# A nanobody against a Ponticaulis DUF3617 protein

The starting design was a 115-residue nanobody modelled against a DUF3617 domain-containing protein from Ponticaulis, whose sequence here may be a single domain. All structures and binding outcomes below are computer predictions, not measurements. Numbering runs sequentially along each chain, not by an antibody scheme.

Target: MRTGLLGALALVFSSTAAAQSISLTEGEWTHTRATAVHGDPEIETRTVCVTSDMSETDYTALAARFSEPLFCEPEGVTETETGASFTMNCGLGSMYRSGEGVINIQSAEAYTVEARARLNIPGSARIYSTITETATRTGDC

Starting binder: QVQLQESGGGLVQAGGSLRLSCAASGSITILDMVTWYRQAPGKQREWVATMALYRTAFYASSVEGRFTLSRDNAKNTVYLQMNSLKPEDTAVYYCNLQKEGREYWGQGTQVTVSS

This is the structural model for those sequences.
């Protein structure tokens, strides 16, 4: 029995196609995040030192690393062929209310996140920001 | 601990203009939102306008076309330019900042539009 839920029935269950362990190469990583609502994106670049305790990770942790600076928490994380999809919920002081994203792993030295997040604006309109991030290893710490 | 100070309120005749300022004690970044609300006596607080992503602005339908948000990053200040003012715009105007998972409020500035 196995499988992502059941038979006659048809599958079930989850295997937790649980987030597989992902190895990211230690070193200095450059993250470039582009955020847009109605026009030209705002671009931010930052660097992070990935140490040995951060290099063995999984999709839930990657989703959390993406969501935490937005003051959001990831929820449903589902593995895909090349990465994972996820949703996130955000706190009252966040610019966002909720969002969804897709992580794509290119290698141990590169991945991307493409996300769409609902702005936490009063009023009835549902307005979304697109957020794309590239993460690449660019050197040693 | 961000502190907000509104200013620029006052008395103006219908059809006139005022510019409100919301000055923050710290920087306002791409992830921050600045929102203006207003509250007239005996009424619920109502949303007026929101600035996100540095300079992307959203407006309530009652003020769209008459009010404009702008910002001065060097001064950590967001402005609400209010044109074609009506008596119905009379209220205390409050600035709200959503920053780093927290919410901050100013003390408000009175706007009175006489007919």
């Amino acid at each position: 029995m196995r499988t992502g839920l059941l038979g006659a029935l048809a599958l079930v269950f989850s295997s937790t196609a649980a987030a597989q362990s992902i190895s990211l190469t230690e070193g200095e990583w450059t993250h470039t995040r582009a955020t847009a609502v109605h026009g030209d994106p705002e671009i931010e670049t930052r660097t992070v030192c990935v140490t040995s305790d951060m290099s063995e990770t999984d999709y839930t942790a990657l989703a959390a690393r993406f969501s935490e600076p937005l003051f959001c928490e990831p929820e449903g994380v589902t593995e895909t062929e090349t990465g994972a999809s996820f949703t996130m919920n955000c706190g009252l002081g966040s610019m966002y209310r909720s969002g969804e994203g897709v992580i794509n792993i290119q290698s141990a030295e590169a991945y991307t996140v493409e996300a769409r997040a609902r702005l936490n604006i009063p009023g009835s309109a549902r307005i979304y920001s697109t957020i794309t991030e590239t993460a690449t290893r660019t050197g040693d710490c | 601990q961000v502190q907000l100070q509104e200013s620029g309120g006052g008395l103006v005749q219908a059809g006139g203009s005022l510019r409100l300022s919301c000055a923050a004690s710290g920087s306002i970044t791409i992830l921050d939102m600045v929102t203006w609300y207003r509250q007239a006596p005996g009424k619920q607080r109502e949303w007026v306008a929101t600035m996100a992503l540095y300079r992307t602005a959203f407006y309530a339908s009652s003020v769209e076309g008459r009010f404009t948000l702008s910002r001065d990053n060097a001064k950590n200040t967001v402005y609400l330019q209010m044109n074609s003012l009506k008596p119905e715009d009379t209220a205390v105007y409050y600035c709200n900042l959503q920053k780093e998972g927290r919410e901050y409020w100013g003390q408000g500035t009175q706007v009175t539009v006489s007919s």

In CDR1, I30 lay against target E42 and E44, L31 against target L70, and M33 against target M95 and N120. CDR2 covered a largely hydrophobic patch, with T50, L53 and F58 spread over target T35, V37, M95, L119, I121 and I127, and Y54 beside target E42. Framework Y37 and W47 rested on the loop around target P122. In CDR3, Q98 hydrogen-bonded to the backbone of target L92, and E100 leaned on target F71. This design was the first lead, and each step mutated the current lead.

## CDR1 across target E42, E44 and M95

Introducing I30→V/M33→I into CDR1 sharply lowered predicted affinity. The binder could not be placed reliably, so the new contacts were unknown. Valine shortened the side chain facing target E42 and E44, while isoleucine put a stiff branch where methionine had reached target M95 and N120. Either could have spoiled the fit.

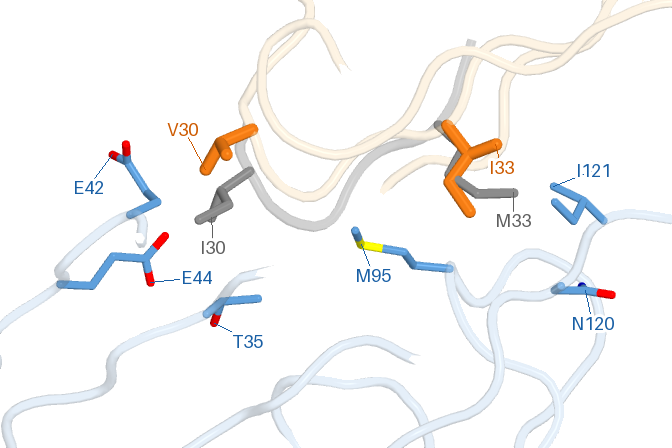
I30→V/M33→I near target T35, E42, E44, M95, N120 and I121, with old side chains gray, new ones orange and target residues blue. The close-ups each come from a single predicted structure, whose polar contacts are dashed; the text counts only contacts that most of the models share.

The I30→V/E100→Y variant was a drop, predicted to bind worse. V30 still reached target E42 but not E44, consistent with its shorter side chain, and Y100 met target F71 just as glutamate had. Binder T56 gained contact with target V37, but binder Q98 lost its hydrogen bond to target L92.

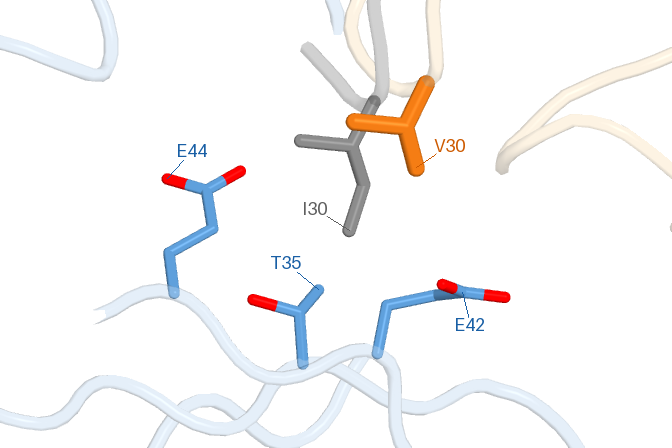
I30→V beside target T35, E42 and E44.

I28→L/M33→L/R55→S, in CDR1 and CDR2, favored binding in the model and became the current lead. Position 28 stayed off the target, L33 kept methionine's partners, target M95 and N120, and S55 gave up arginine's faint touch on target E42.

The clearer changes lay elsewhere. Binder Q98 moved its hydrogen bond from the backbone of target L92 to that of G93, and binder K99 formed a backbone hydrogen bond with the same glycine. Binder T56 picked up target V37, while W47 let go of target G123. Better seating of CDR3 may explain the gain, though no single mutation could be credited.

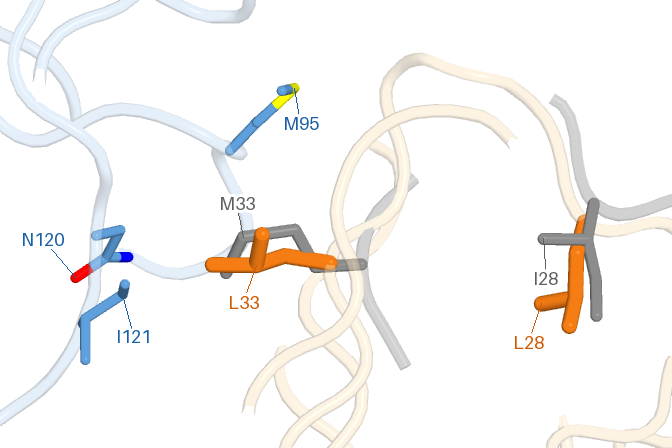
M33→L and I28→L, shown with target M95, N120 and I121.

## CDR1 and CDR2 around the hydrophobic patch

The outcome of L31→F/L53→I was a large loss of predicted binding. L31 had touched target L70, and L53 had spanned target T35, V37, E42 and M95. The binder moved to another pose in which neither new residue held a contact. A bulkier ring at 31 or a branch nearer the backbone at 53 may have been a poor fit, despite both being hydrophobic.

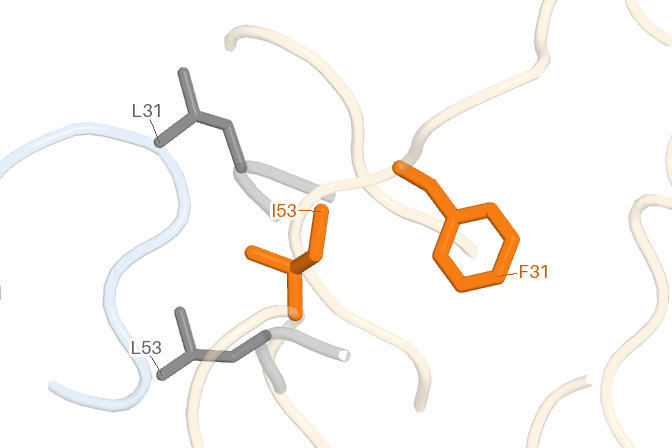
L53→I and L31→F, with the old binder laid onto the new pose and no target residue near enough to draw.

With L33→S/L53→I/E103→Q in place, the binder was predicted to bind far more loosely, and no dependable pose emerged. Serine removed most of the nonpolar surface facing target M95 and N120, and glutamine neutralized a CDR3 residue lying against target L92. Isoleucine at 53 had now appeared in two poor variants, though never alone.

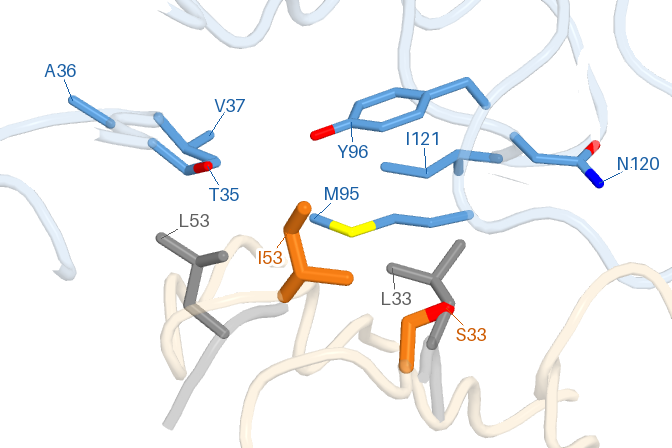
L53→I and L33→S laid onto the earlier pose, with target T35, A36, V37, M95, Y96, N120 and I121.

Introducing L33→F/G101→R greatly reduced predicted affinity. F33 kept target M95 and N120 and added I121, but binder T50 lost its own contact with that isoleucine. In CDR3, R101 lay against target F71, and the backbone hydrogen bonds from binder positions 99 and 101 to target G93 both disappeared. The new side-chain contacts apparently could not make up for that pairing.

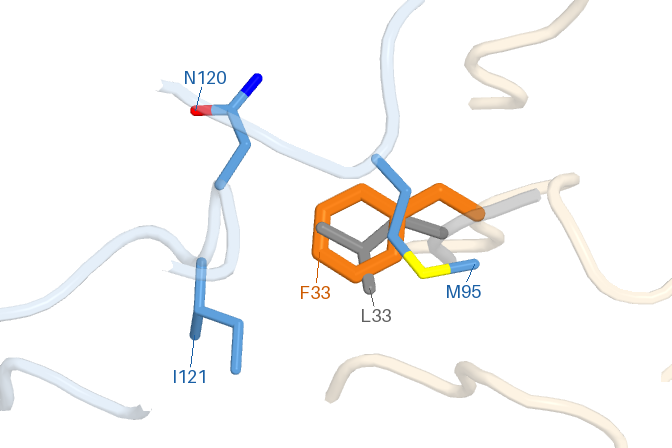
L33→F with target M95, N120 and I121.

The T50→L/A52→M variant was a drop, with much weaker predicted binding and no trustworthy placement. In CDR2, T50 had rested on target I121, and A52 had only grazed target M95 and L119. Enlarging both at once may have overfilled the space above the patch.

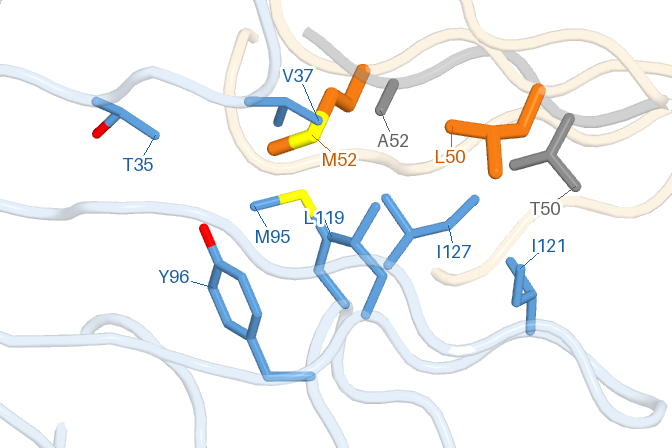
A52→M and T50→L among target T35, V37, M95, Y96, L119, I121 and I127.

L33→N/F58→V strongly disfavored binding in the model, which left the pose unresolved. The F58 ring had covered target V37, L119 and I127, a span valine probably could not match. Asparagine also put a polar amide where leucine had met target M95.

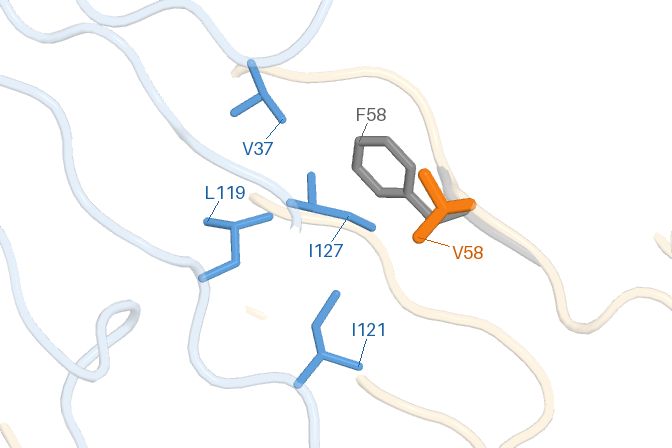
F58→V laid onto the earlier pose, with target V37, L119, I121 and I127.

The outcome of I30→P/T56→M was a loss of predicted binding. Proline gave up isoleucine's contacts with target E42 and E44 and merely brushed target M95. In CDR2, M56 kept target V37 and reached H38, but binder F58 lost target V37. The longer side chain may simply have taken over a neighbor's contact.

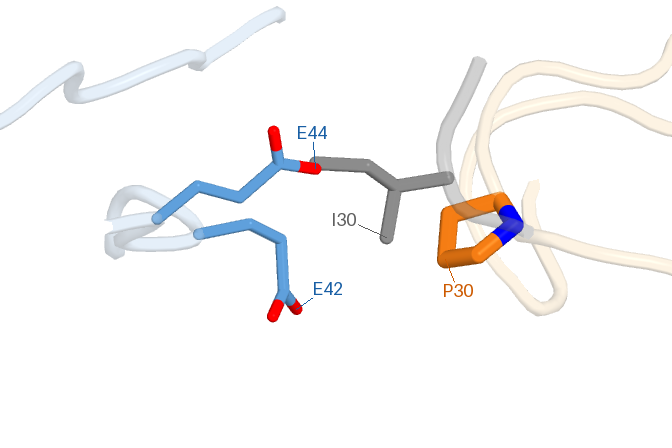
I30→P beside target E42 and E44.

## CDR3, position 33 and the target's G93 loop

Once K99→S/R102→S was made in CDR3, the binder was expected to bind much more loosely. It shifted pose, and neither serine held the target. K99 had bonded to target G93 through its backbone, and R102 had only skimmed target L92 and G93, so side-chain contacts did not explain the loss. Loop shape or the removal of positive charge may have mattered.

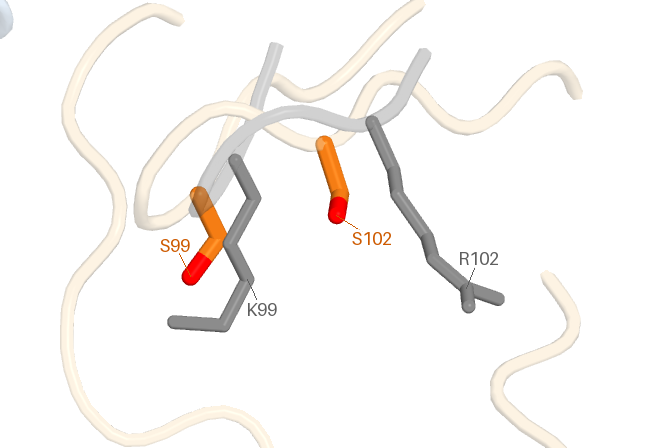
K99→S and R102→S, with the old binder laid onto the new pose and no target residue within drawing range.

Introducing L33→I/K99→D cut predicted affinity steeply, again with an altered pose. I33 kept target N120 but lost M95, and D99 no longer bonded to target G93. Aspartate reversed the charge and tends to favor different backbone shapes, which could have unsettled the loop.

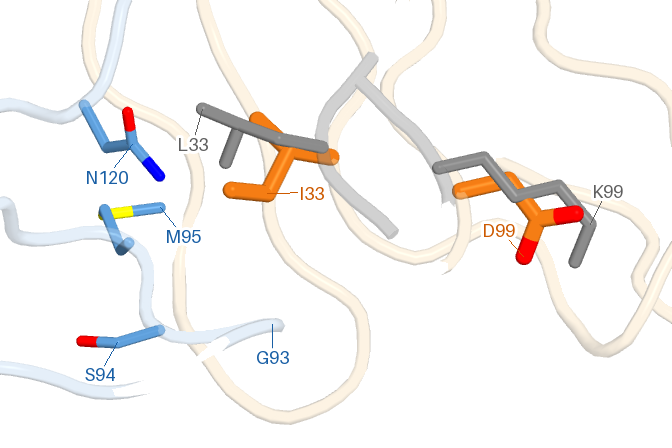
L33→I and K99→D, with the old binder laid onto the new pose, near target G93, S94, M95 and N120.

The I30→P/L33→Y/G101→N variant was a drop, predicted to bind far worse, and its placement was too uncertain to read. Proline constrained CDR1 where I30 had met target E42 and E44, and tyrosine added bulk by target M95. Asparagine replaced the glycine whose flexibility may have allowed its backbone bond to target G93.

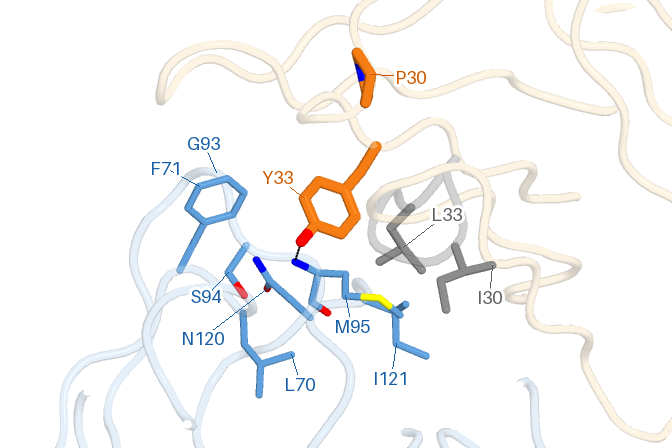
L33→Y and I30→P with target L70, F71, G93, S94, M95, N120 and I121.

L33→M/K99→Q/G101→A heavily disfavored predicted binding and gave no credible complex. Methionine at 33 had met target M95 and N120 in the starting design, so suspicion fell more on the CDR3 mutations. Both altered residues whose backbones had paired with target G93.

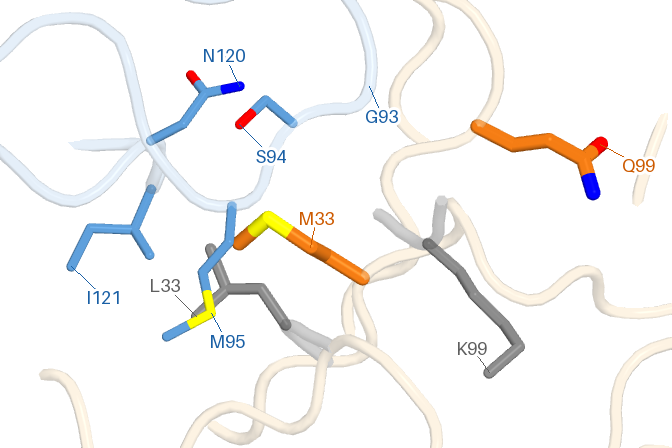
L33→M and K99→Q near target G93, S94, M95, N120 and I121.

The outcome of L33→Y/Y54→H/F58→L was a large predicted loss, with no settled binding mode. The variant added bulk by target M95, shrank the ring beside target E42, and removed the aromatic cover over target V37, L119 and I127. Their effects could not be separated.

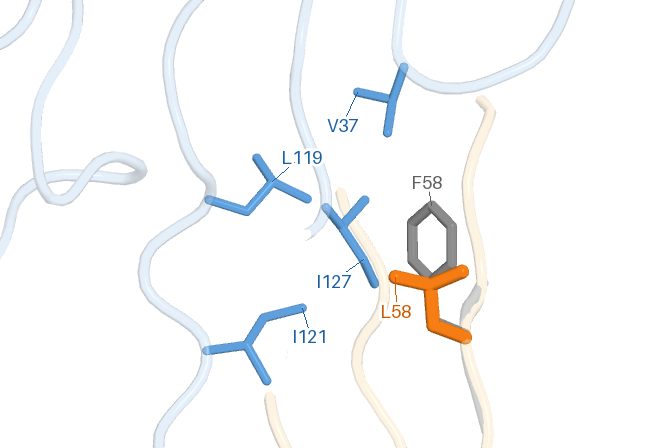
F58→L laid onto the earlier pose, with target V37, L119, I121 and I127.

## The three CDRs between target E44 and N120

With L31→N/A52→V in place, the binder was predicted to bind more tightly, and this variant became the current lead. N31 traded leucine's contact with target L70 for light touches on target E44, P69, L70 and M95. V52 settled against target L119 and I121, whereas alanine had hardly reached the surface. Valine plausibly filled a small gap that the earlier leucine and methionine pair had overfilled, though N31 may also have contributed.

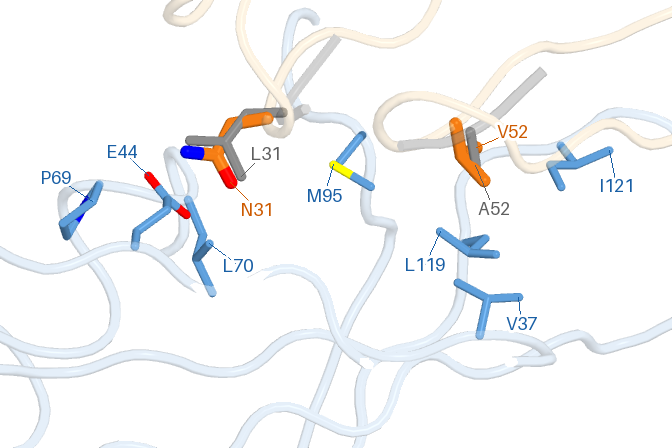
L31→N and A52→V with target V37, E44, P69, L70, M95, L119 and I121.

Introducing L33→P/R102→Y lowered predicted affinity substantially. P33 kept target M95 but lost N120, and Y102 skimmed target L92 and G93 as arginine had. Binder K99 and G101 both lost their backbone bonds to target G93, and binder F58 left target V37, suggesting a disturbance well beyond the mutated sites.

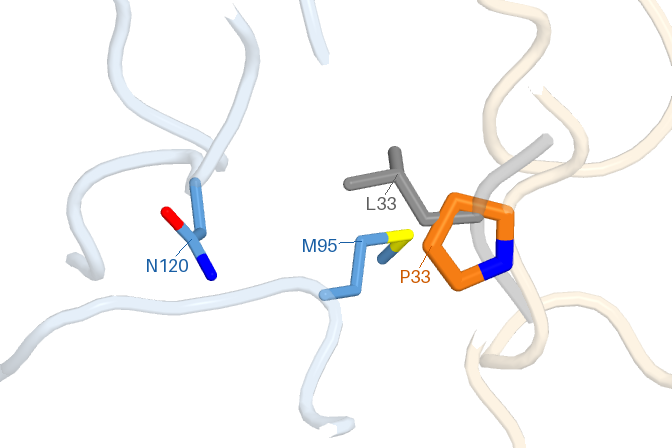
L33→P with target M95 and N120.

The Y54→S/Q98→K variant was a keeper, predicted to bind better, and became the current lead. Tyrosine had only leaned on target E42, while S54 hydrogen-bonded to it through both backbone and side chain, a good match for a carboxylate. K98 gave up glutamine's hydrogen bond to target G93 but stretched along target G93, S94 and N120. Binder E103 lost contact with target L92. Either mutation, or both, could have produced the gain.

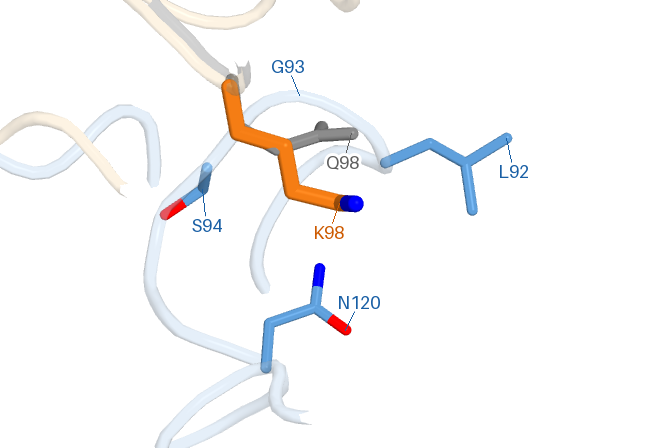
Q98→K along target L92, G93, S94 and N120.

N31→D/S55→G strongly disfavored binding in the model. In the current lead, N31 hydrogen-bonded to target E44. Aspartate put a negative charge beside that glutamate, making repulsion a likely cause, while G55 lost only a faint touch on target E42. Binder I30 also lost target E44, and L53 lost target T35 and A36, although F58 gained target L119.

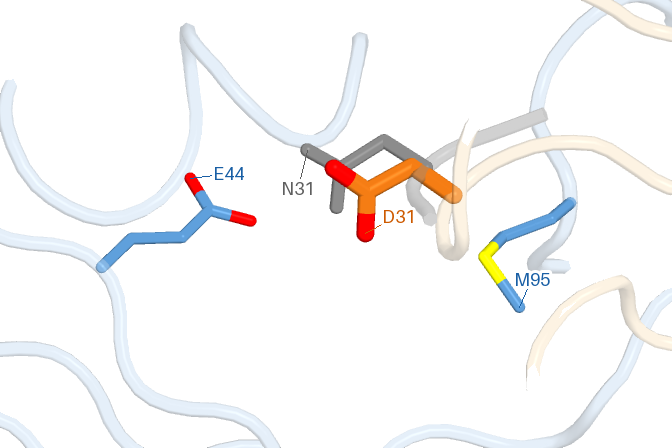
N31→D beside target E44 and M95.

## What this target wants from a binder

The best design carried I28→L/L31→N/M33→L/A52→V/Y54→S/R55→S/Q98→K. It was predicted to bind far better than the start, with a confidently modelled interface.

Final binder: QVQLQESGGGLVQAGGSLRLSCAASGSLTINDLVTWYRQAPGKQREWVATMVLSSTAFYASSVEGRFTLSRDNAKNTVYLQMNSLKPEDTAVYYCNLKKEGREYWGQGTQVTVSS

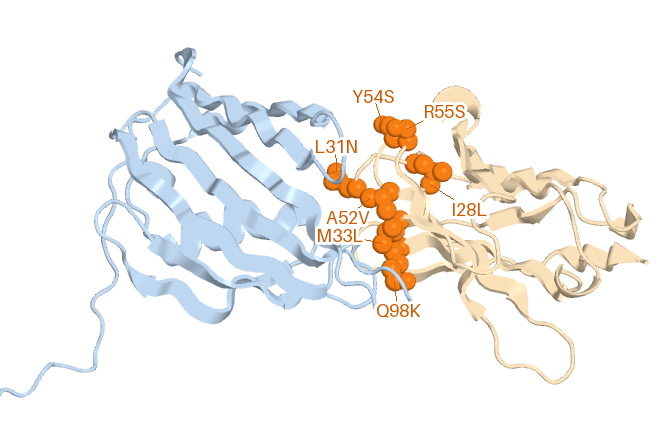
The whole final complex, with the target pale blue, the binder pale orange and side chains changed from the start as orange spheres.

The predictions favored closely fitted nonpolar cover over target V37, L119, I121 and I127, supplied by modest T50 and V52, leucine at 53 and an aromatic ring at 58. Binder T56 bordered this patch, Y37 and W47 held target P122, and L33 met target M95 and N120. At target E42 and E44, they favored neutral hydrogen-bond donors, N31 and S54, alongside the full length of I30. In CDR3, they favored a long K98 and the backbone pairing of K99 and G101 with target G93.

Because mutations always came in groups, each preference is an inference. The predictions argued against negative charge beside target E44, valine or proline at binder position 30, and enlarging 50 and 52 together. They also disfavored variants that replaced L33, L53 or F58, or disturbed the CDR3 backbone against target G93.